The target is a CSD domain-containing protein from Lentilactobacillus.

Target sequence: MLKGTIKSYNSKNAFGFIKQEAGEDLFFFKNAFPEDQYHRIQENAKVTYVVVEGQKGPQAAKAQIED

Starting antibody Fv: VH: QVQLVQSGAEVKKPGSSVKVSCKASGGDFDWNYIIWVRQAPGQGLEWMGRIIPVLDRTNYAQKFQGRVTITADKSTTTAYMELSSLRSEDTAVYYCAREQYEDGYWITEDWGQGTLVTVSS VL: DIQMTQSPSTLSASVGDRVTITCRASQSVGDDLAWYQQKPGKAPKLLIYKADNLQSGVPSRFSGSGSGTEFTLTISSLQPDDFATYYCQQDARLVSTFGQGTKLEIK

The two are predicted to dock like this:
């Protein structure tokens, strides 16, 4: 599991970006998170995740809000 | 309804640069890709590159890497494509288009009117 | 960059014909393929996205199929408005590419 923070999120479009510890900002879609965490998806949230290949390149999967 | 309005036609000399603008109205400019596509006379569509303004992140086709620069100004909802070291082969209509994420899919539906750039000595 | 090859390059057909246009990718693109129609002097118009999804407002005589490296666009009964050039586009990588186009002409 990698660690990062949510850099930006647009709830209307249901996607955003994670600031990774290393590398470029990473795409995530709302559905990378468990449904019971959707209301916690916001800028500066601490997250854990894995990287998978998506349509636009690397994206987050199996994401979890920490704390 | 999104509209993309591009700058007017240009005539350029070989070796110069051109910068085409694409003003978006409507939609959520920062969170959509703006892609640039060109079409030489009588030829097919050629994908050049894209930008997503919220990150200022670009991707360029290998053919244009080093010659193309795509930028966005979020305050004016305007994207720009600059192509340098122009040659006669760069004579084409240049389109911008908006790619949006809709219901789990990225789609490219909205297109600008096109900008004719003519490169001649 | 992934190369996209369309066939045929030019197709002559009559109103009422069933028309099939093929697009082949040099590497798998999954289902990240779109089809566009373009008429002279106009910007392209999206017909099909994600290989087989019909864009809103596009007539049901248009359909798409395929996955991986082989894709088809089918017009089940050609209408006068359908004479145009058709392009496929892959969008499965950081860099997208178009096919070279298929011009559909009246016979």
């Amino acid at each position: 599991m990698l660690k990062g923070t949510i850099k930006s999120y647009n709830s209307k479009n249901a996607f955003g970006f994670i600031k990774q510890e290393a590398g470029e900002d990473l795409f995530f879609f709302k559905n990378a998170f468990p449904e019971d965490q959707y209301h916690r998806i916001q800028e500066n949230a601490k997250v854990t995740y894995v990287v998978v290949e998506g349509q636009k390149g690397p994206q987050a999967a199996k994401a979890q809000i920490e704390d | 309804q999104v509209q993309l309005v591009q700058s007017g036609a240009e005539v350029k000399k070989p070796g110069s640069s051109v910068k085409v603008s694409c003003k978006a109205s409507g939609g959520d400019f920062d969170w959509n890709y703006i892609i640039w596509v060109r079409q030489a006379p009588g030829q097919g569509l050629e994908w050049m590159g894209r930008i997503i303004p919220v990150l200022d992140r670009t991707n360029y086709a290998q053919k244009f890497q080093g010659r193309v620069t795509i930028t966005a100004d979020k305050s004016t909802t305007t994207a720009y494509m600059e192509l340098s070291s122009l040659r006669s082969e760069d004579t084409a209509v240049y389109y911008c288009a908006r790619e949006q994420y809709e219901d789990g899919y990225w789609i490219t539906e909205d297109w600008g009117q096109g900008t004719l750039v003519t490169v001649s000595s | 960059d992934i190369q996209m090859t369309q066939s045929p390059s030019t197709l002559s057909a009559s109103v009422g014909d069933r028309v099939t246009i093929t697009c082949r990718a040099s590497q798998s693109v999954g289902d990240d393929l779109a089809w566009y129609q373009q008429k002279p002097g106009k910007a392209p118009k999206l017909l099909i996205y994600k290989a087989d999804n019909l864009q809103s407002g596009v007539p049901s005589r248009f359909s798409g199929s395929g996955s991986g490296t082989e894709f088809t666009l089918t017009i089940s009964s050609l209408q006068p408005d359908d004479f145009a050039t058709y392009y496929c586009q892959q969008d499965a990588r950081l860099v997208s590419t178009f096919g070279q186009g298929t011009k559909l002409e009246i016979k």

Every structure and binding outcome here is computed rather than measured.

Round 1 makes the substitution H:R57G in CDR-H2 (H: and L: mark the heavy and light chains, each numbered sequentially; target residues have no prefix). The arginine forms a salt bridge with target E24 and a hydrogen bond to the D25 backbone. The predicted effect on binding is unfavorable, so the starting design remains the baseline. Glycine makes no lasting contact, and a reshuffling around Q55 apparently fails to repay the lost bonds.

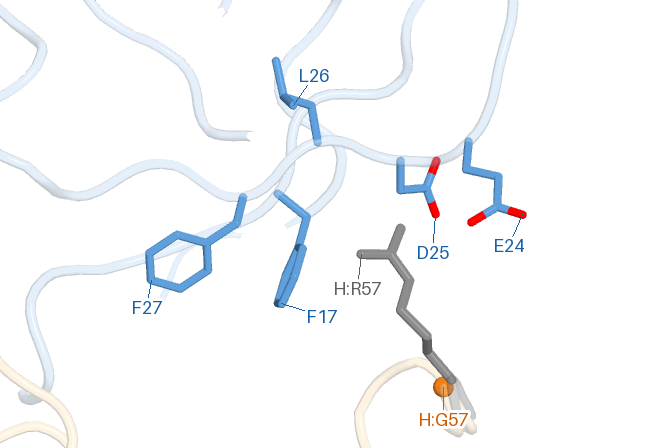
H:R57G near target E24, D25 and F27, with the old side chain gray, the new residue orange and the target blue. Only one of the repeated predictions is pictured each time, with dashes for its possible hydrogen bonds; the text goes by what most predictions agree on, which may be fewer bonds.

Round 2 tries H:Y33F in CDR-H1, where the tyrosine rests against target K56. The modeled grip neither tightens nor loosens appreciably, and tyrosine stays. Phenylalanine keeps K56 and adds F15 and F27, while H:I52 loses F15. The hydroxyl seems dispensable.

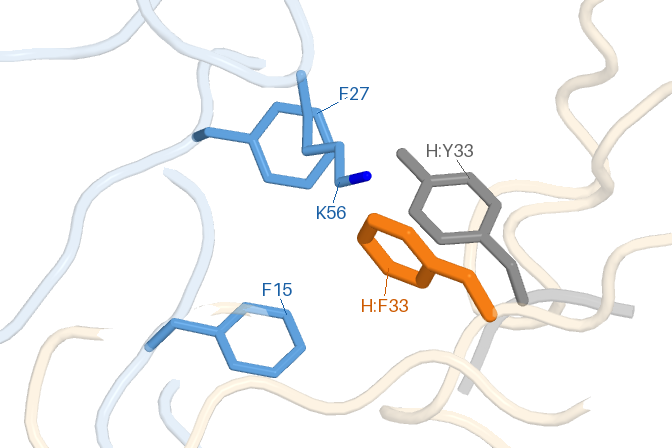
H:Y33F with target F15, F27 and K56.

Round 3 tests H:W106I in CDR-H3. This tryptophan lies against target F15, F27, Q55 and K56. Computationally, the variant binds far less well than the baseline and is dropped. It cannot be placed reliably on the target, so its contacts are unknown. Isoleucine probably lacks the broad, flat surface needed to span the phenylalanines and the neighboring loop.

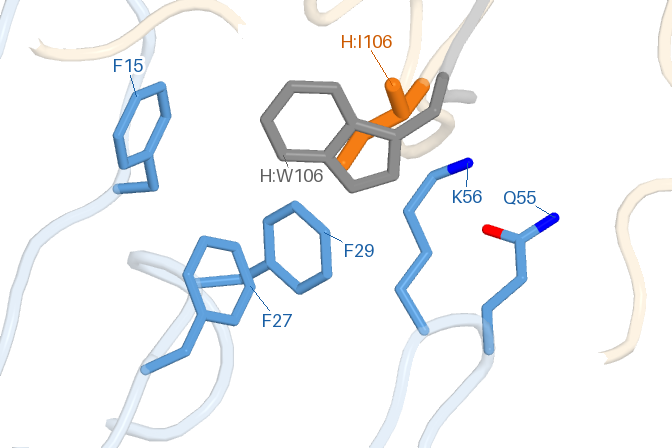
H:W106I with target F15, F27, F29, Q55 and K56.

Round 4 brings H:L55T to CDR-H2, where leucine touches target F17 and D25. The prediction is favorable, and the substitution joins the baseline. Threonine keeps F17, though the D25 contact drops out of this model. A smaller, more polar residue may suit this border between an aromatic ring and an acid, but no new bond explains the gain.

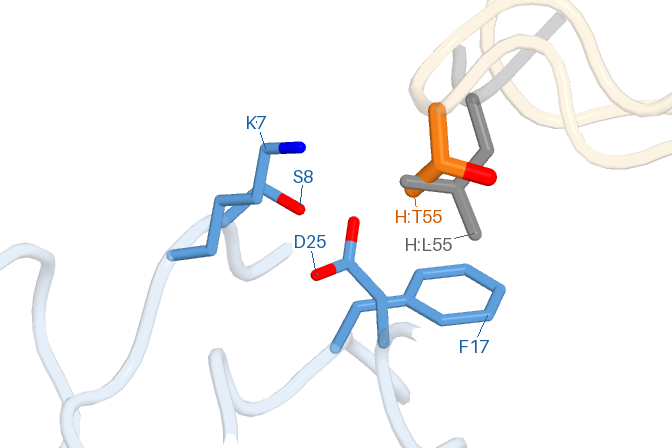
H:L55T with target K7, S8, F17 and D25.

Round 5 tries L:A92R in CDR-L3, where alanine only grazes target G54 and Q55. The predicted grip tightens, and the arginine is kept. It merely brushes Q55 itself, but L:K50 gains a hydrogen bond to that glutamine, so the benefit may be indirect.

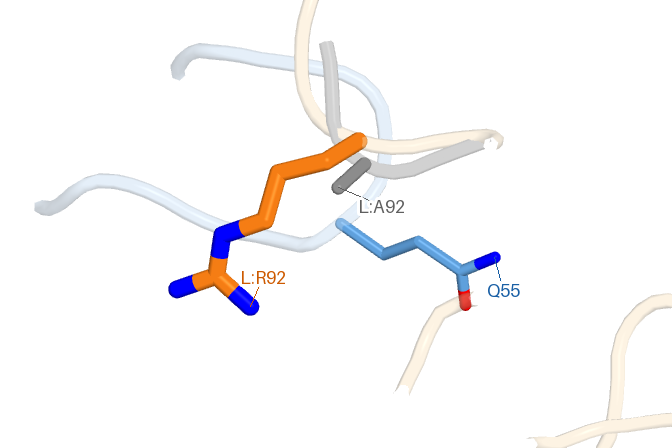
L:A92R with target Q55.

Round 6 combines H:W31V/H:V54N. The CDR-H1 tryptophan covers target S8, Y9, N10, F15 and G16, while the CDR-H2 valine meets F17. In the calculation, this binder fares far worse than the baseline, and both substitutions are discarded. No dependable bound arrangement emerges. Losing nonpolar cover over the target's strands is a plausible cause, though this round cannot apportion the blame.

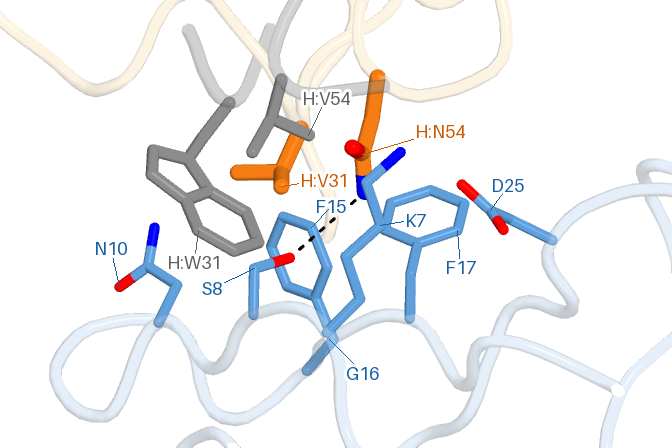
H:W31V/H:V54N with target S8, N10, F15, G16 and F17.

Round 7 tests L:D32H in CDR-L1, where aspartate sits against target Q55. The computed call is strongly unfavorable, so aspartate stays. The modeled complex is too uncertain to read contacts from. Histidine is bulkier and lacks the negative charge, and either difference could disturb the light-chain residues around Q55.

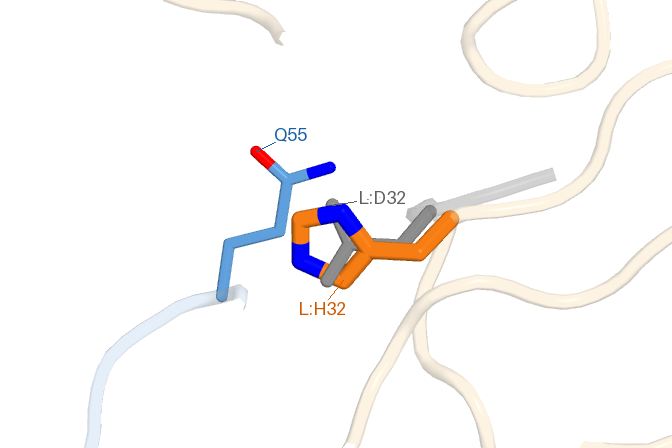
L:D32H with target Q55.

Round 8 pairs L:R93T/L:L94W in CDR-L3. The arginine's backbone hydrogen-bonds to the backbone of target Q55, and the leucine skims K56, G57 and P58. The modeled grip loosens, and neither substitution is kept. Tryptophan settles against E24, G57 and P58, but threonine lacks the backbone bond, and L:K50 also loses its bond to Q55. The added surface seems a poor trade for those bonds, although either substitution could be responsible.

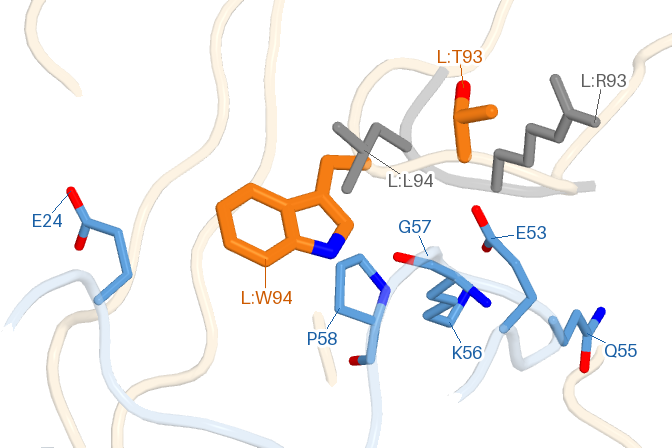
L:R93T/L:L94W with target E24, Q55, K56, G57 and P58.

Round 9 takes H:W31V alone, replacing the ring that covers target S8, Y9, N10, F15 and G16. Computationally, it binds much more poorly than the baseline and is dropped. Again there is no trustworthy placement, probably because valine is too small to cover this patch. This substitution is enough to produce a loss like that of round 6, leaving the effect of H:V54N unknown.

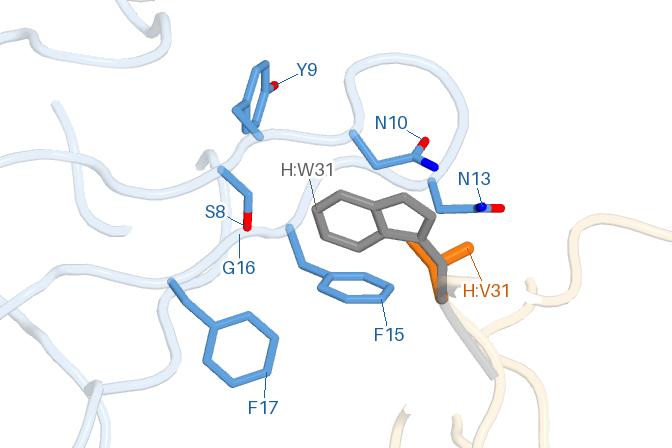
H:W31V with target S8, Y9, N10, F15, G16 and F17.

Round 10 tries L:R93Q, at the position whose backbone bonds to target Q55. The predicted effect is about neutral, and the baseline stands. Glutamine preserves the bond, which suggests that the main chain matters more here than arginine's charge.

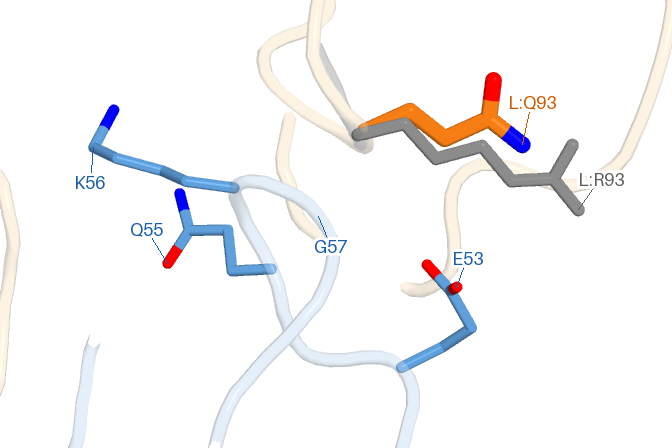
L:R93Q with target E53, Q55, K56 and G57.

Round 11 tests L:R93G, removing the side chain from that same backbone partner of target Q55. The grip is predicted to tighten, and glycine enters the baseline. The backbone bond survives, and L:D91 gains a hydrogen bond to Q55. Since glutamine made little difference, glycine's flexibility is a likelier explanation than the loss of charge: it may let the loop fit more closely.

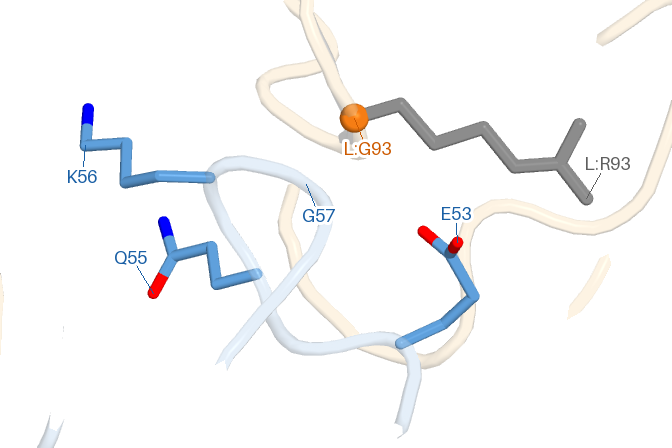
L:R93G with target E53, Q55, K56 and G57.

Round 12 makes H:D103E in CDR-H3, at an aspartate with no consistent partner on the target. In the model, the variant binds comparably to the baseline and is not adopted. Glutamate finds no partner either, so a slightly longer acid presumably changes little.

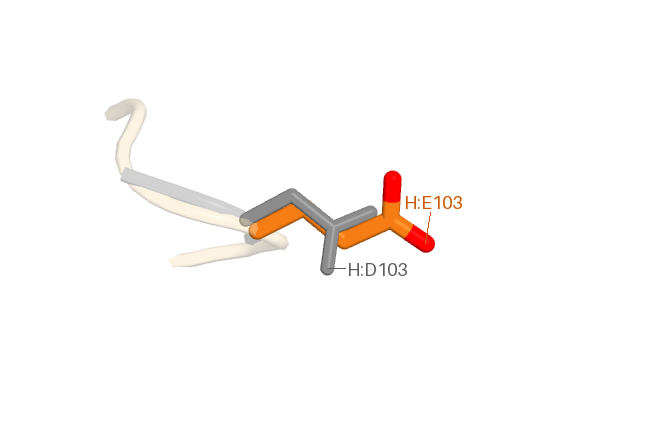
H:D103E, with no target residue near enough to show.

Round 13 combines H:R57G/L:G30Y. The arginine still bonds to target E24 and the D25 backbone, while the CDR-L1 glycine has no regular contact. The computed verdict is favorable, and both substitutions are carried forward. Neither new residue engages the target steadily, but H:W31 picks up F17 and L:R92 closes against Q55, while H:I52 loses F15.

H:R57G alone was unfavorable in round 1, so it is tempting to credit the tyrosine. However, the baseline has changed since then, and L:G30Y has not been tried alone. The contacts do not clearly explain the reversal.

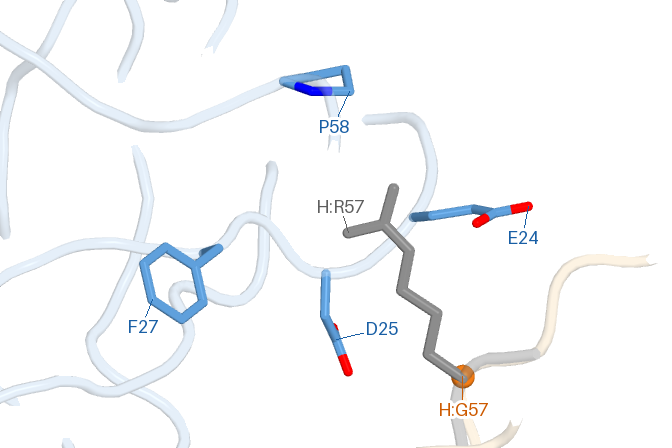
H:R57G with target E24, D25, F27 and P58.

Round 14 tries H:T55Y/H:Y101T. In this baseline the threonine touches target F17 and D25, and the CDR-H3 tyrosine lies against F15 and F29. The predicted grip loosens sharply, and the pair is rejected. H:Y55 keeps the same neighbors, but H:T101 reaches only F15. Elsewhere, among other shifts, H:W31 loses G16 and F17, and L:K50 loses its bond to Q55. Uncovering F29 and crowding the area around F17 are both plausible costs, and they cannot be separated here.

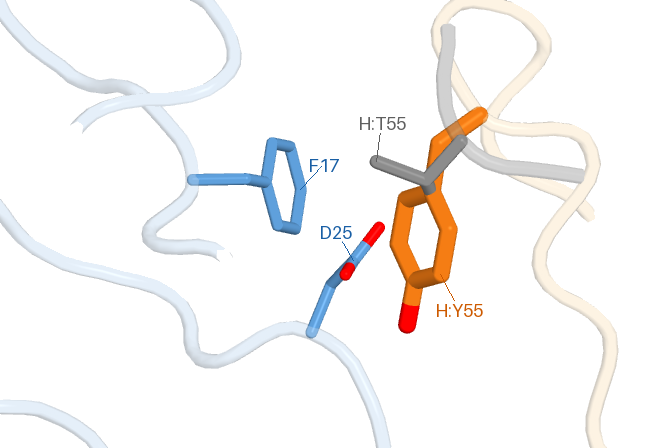
H:T55Y with target F17 and D25.

Round 15 pairs H:Y33V/L:L94G. The tyrosine rests against target K56, and the leucine lightly contacts K56, G57 and P58. Computationally, this binder does far worse than the baseline, which is retained. Valine no longer holds K56, and glycine only grazes K56 and G57. The hydrogen bonds from H:R50 to the K56 backbone and from L:K50 to Q55 also disappear. Because phenylalanine was tolerated at H:33, losing the ring may matter, but L:L94G could contribute too.

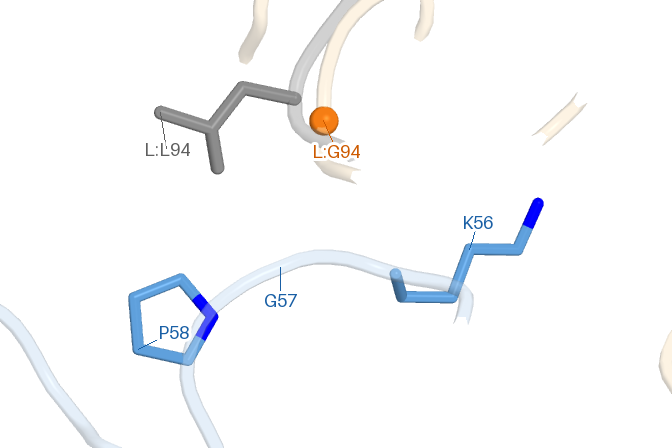
L:L94G with target K56, G57 and P58.

The best design overall is the one from round 13. It carries H:L55T/H:R57G/L:G30Y/L:A92R/L:R93G and is predicted to bind far better than the start.

Final design: VH: QVQLVQSGAEVKKPGSSVKVSCKASGGDFDWNYIIWVRQAPGQGLEWMGRIIPVTDGTNYAQKFQGRVTITADKSTTTAYMELSSLRSEDTAVYYCAREQYEDGYWITEDWGQGTLVTVSS VL: DIQMTQSPSTLSASVGDRVTITCRASQSVYDDLAWYQQKPGKAPKLLIYKADNLQSGVPSRFSGSGSGTEFTLTISSLQPDDFATYYCQQDRGLVSTFGQGTKLEIK

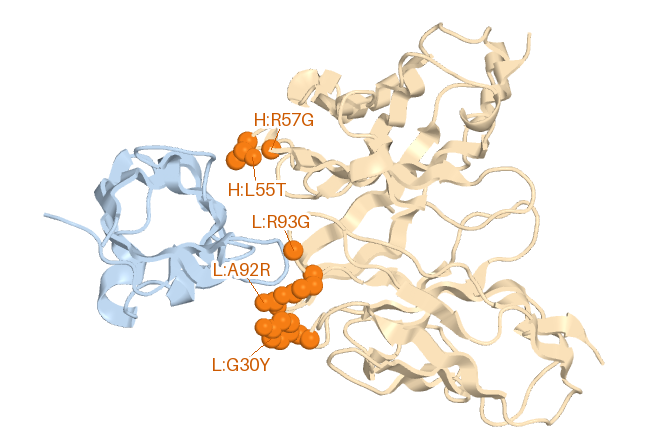
The whole final complex, with the target pale blue, the binder pale orange and the side chains that differ from the start as orange spheres.

The predictions favor a binder that covers the target's exposed phenylalanines with large aromatic side chains. H:W31 spreads over S8 to N10 and F15 to F17, and H:W106 links F15 and F27 to K56. H:Y101 covers F15 and F29, though the evidence for needing its ring comes from a paired substitution. Around F17, the nonpolar H:I52 and H:V54 supply further contact, and threonine is preferred to leucine at H:55.

They also favor a close polar fit around the target loop bearing Q55 and K56. The acids H:E99 and L:D91 form salt bridges with K56, H:R50 bonds to its backbone, and either tyrosine or phenylalanine at H:33 can lie alongside it. Q55 sits against L:D32 and hydrogen-bonds with L:K50, L:D91 and the backbone of L:93, where glycine does best of the residues tried. Arginine suits L:92, and in the final model it reaches the E53 backbone.

The models argue against shrinking either tryptophan to a branched aliphatic residue, putting histidine at L:32, or adding bulk at the expense of the bonds to Q55. They also suggest judging H:57 in context, since glycine there is unfavorable in the starting design yet belongs to the one with the best predicted binding.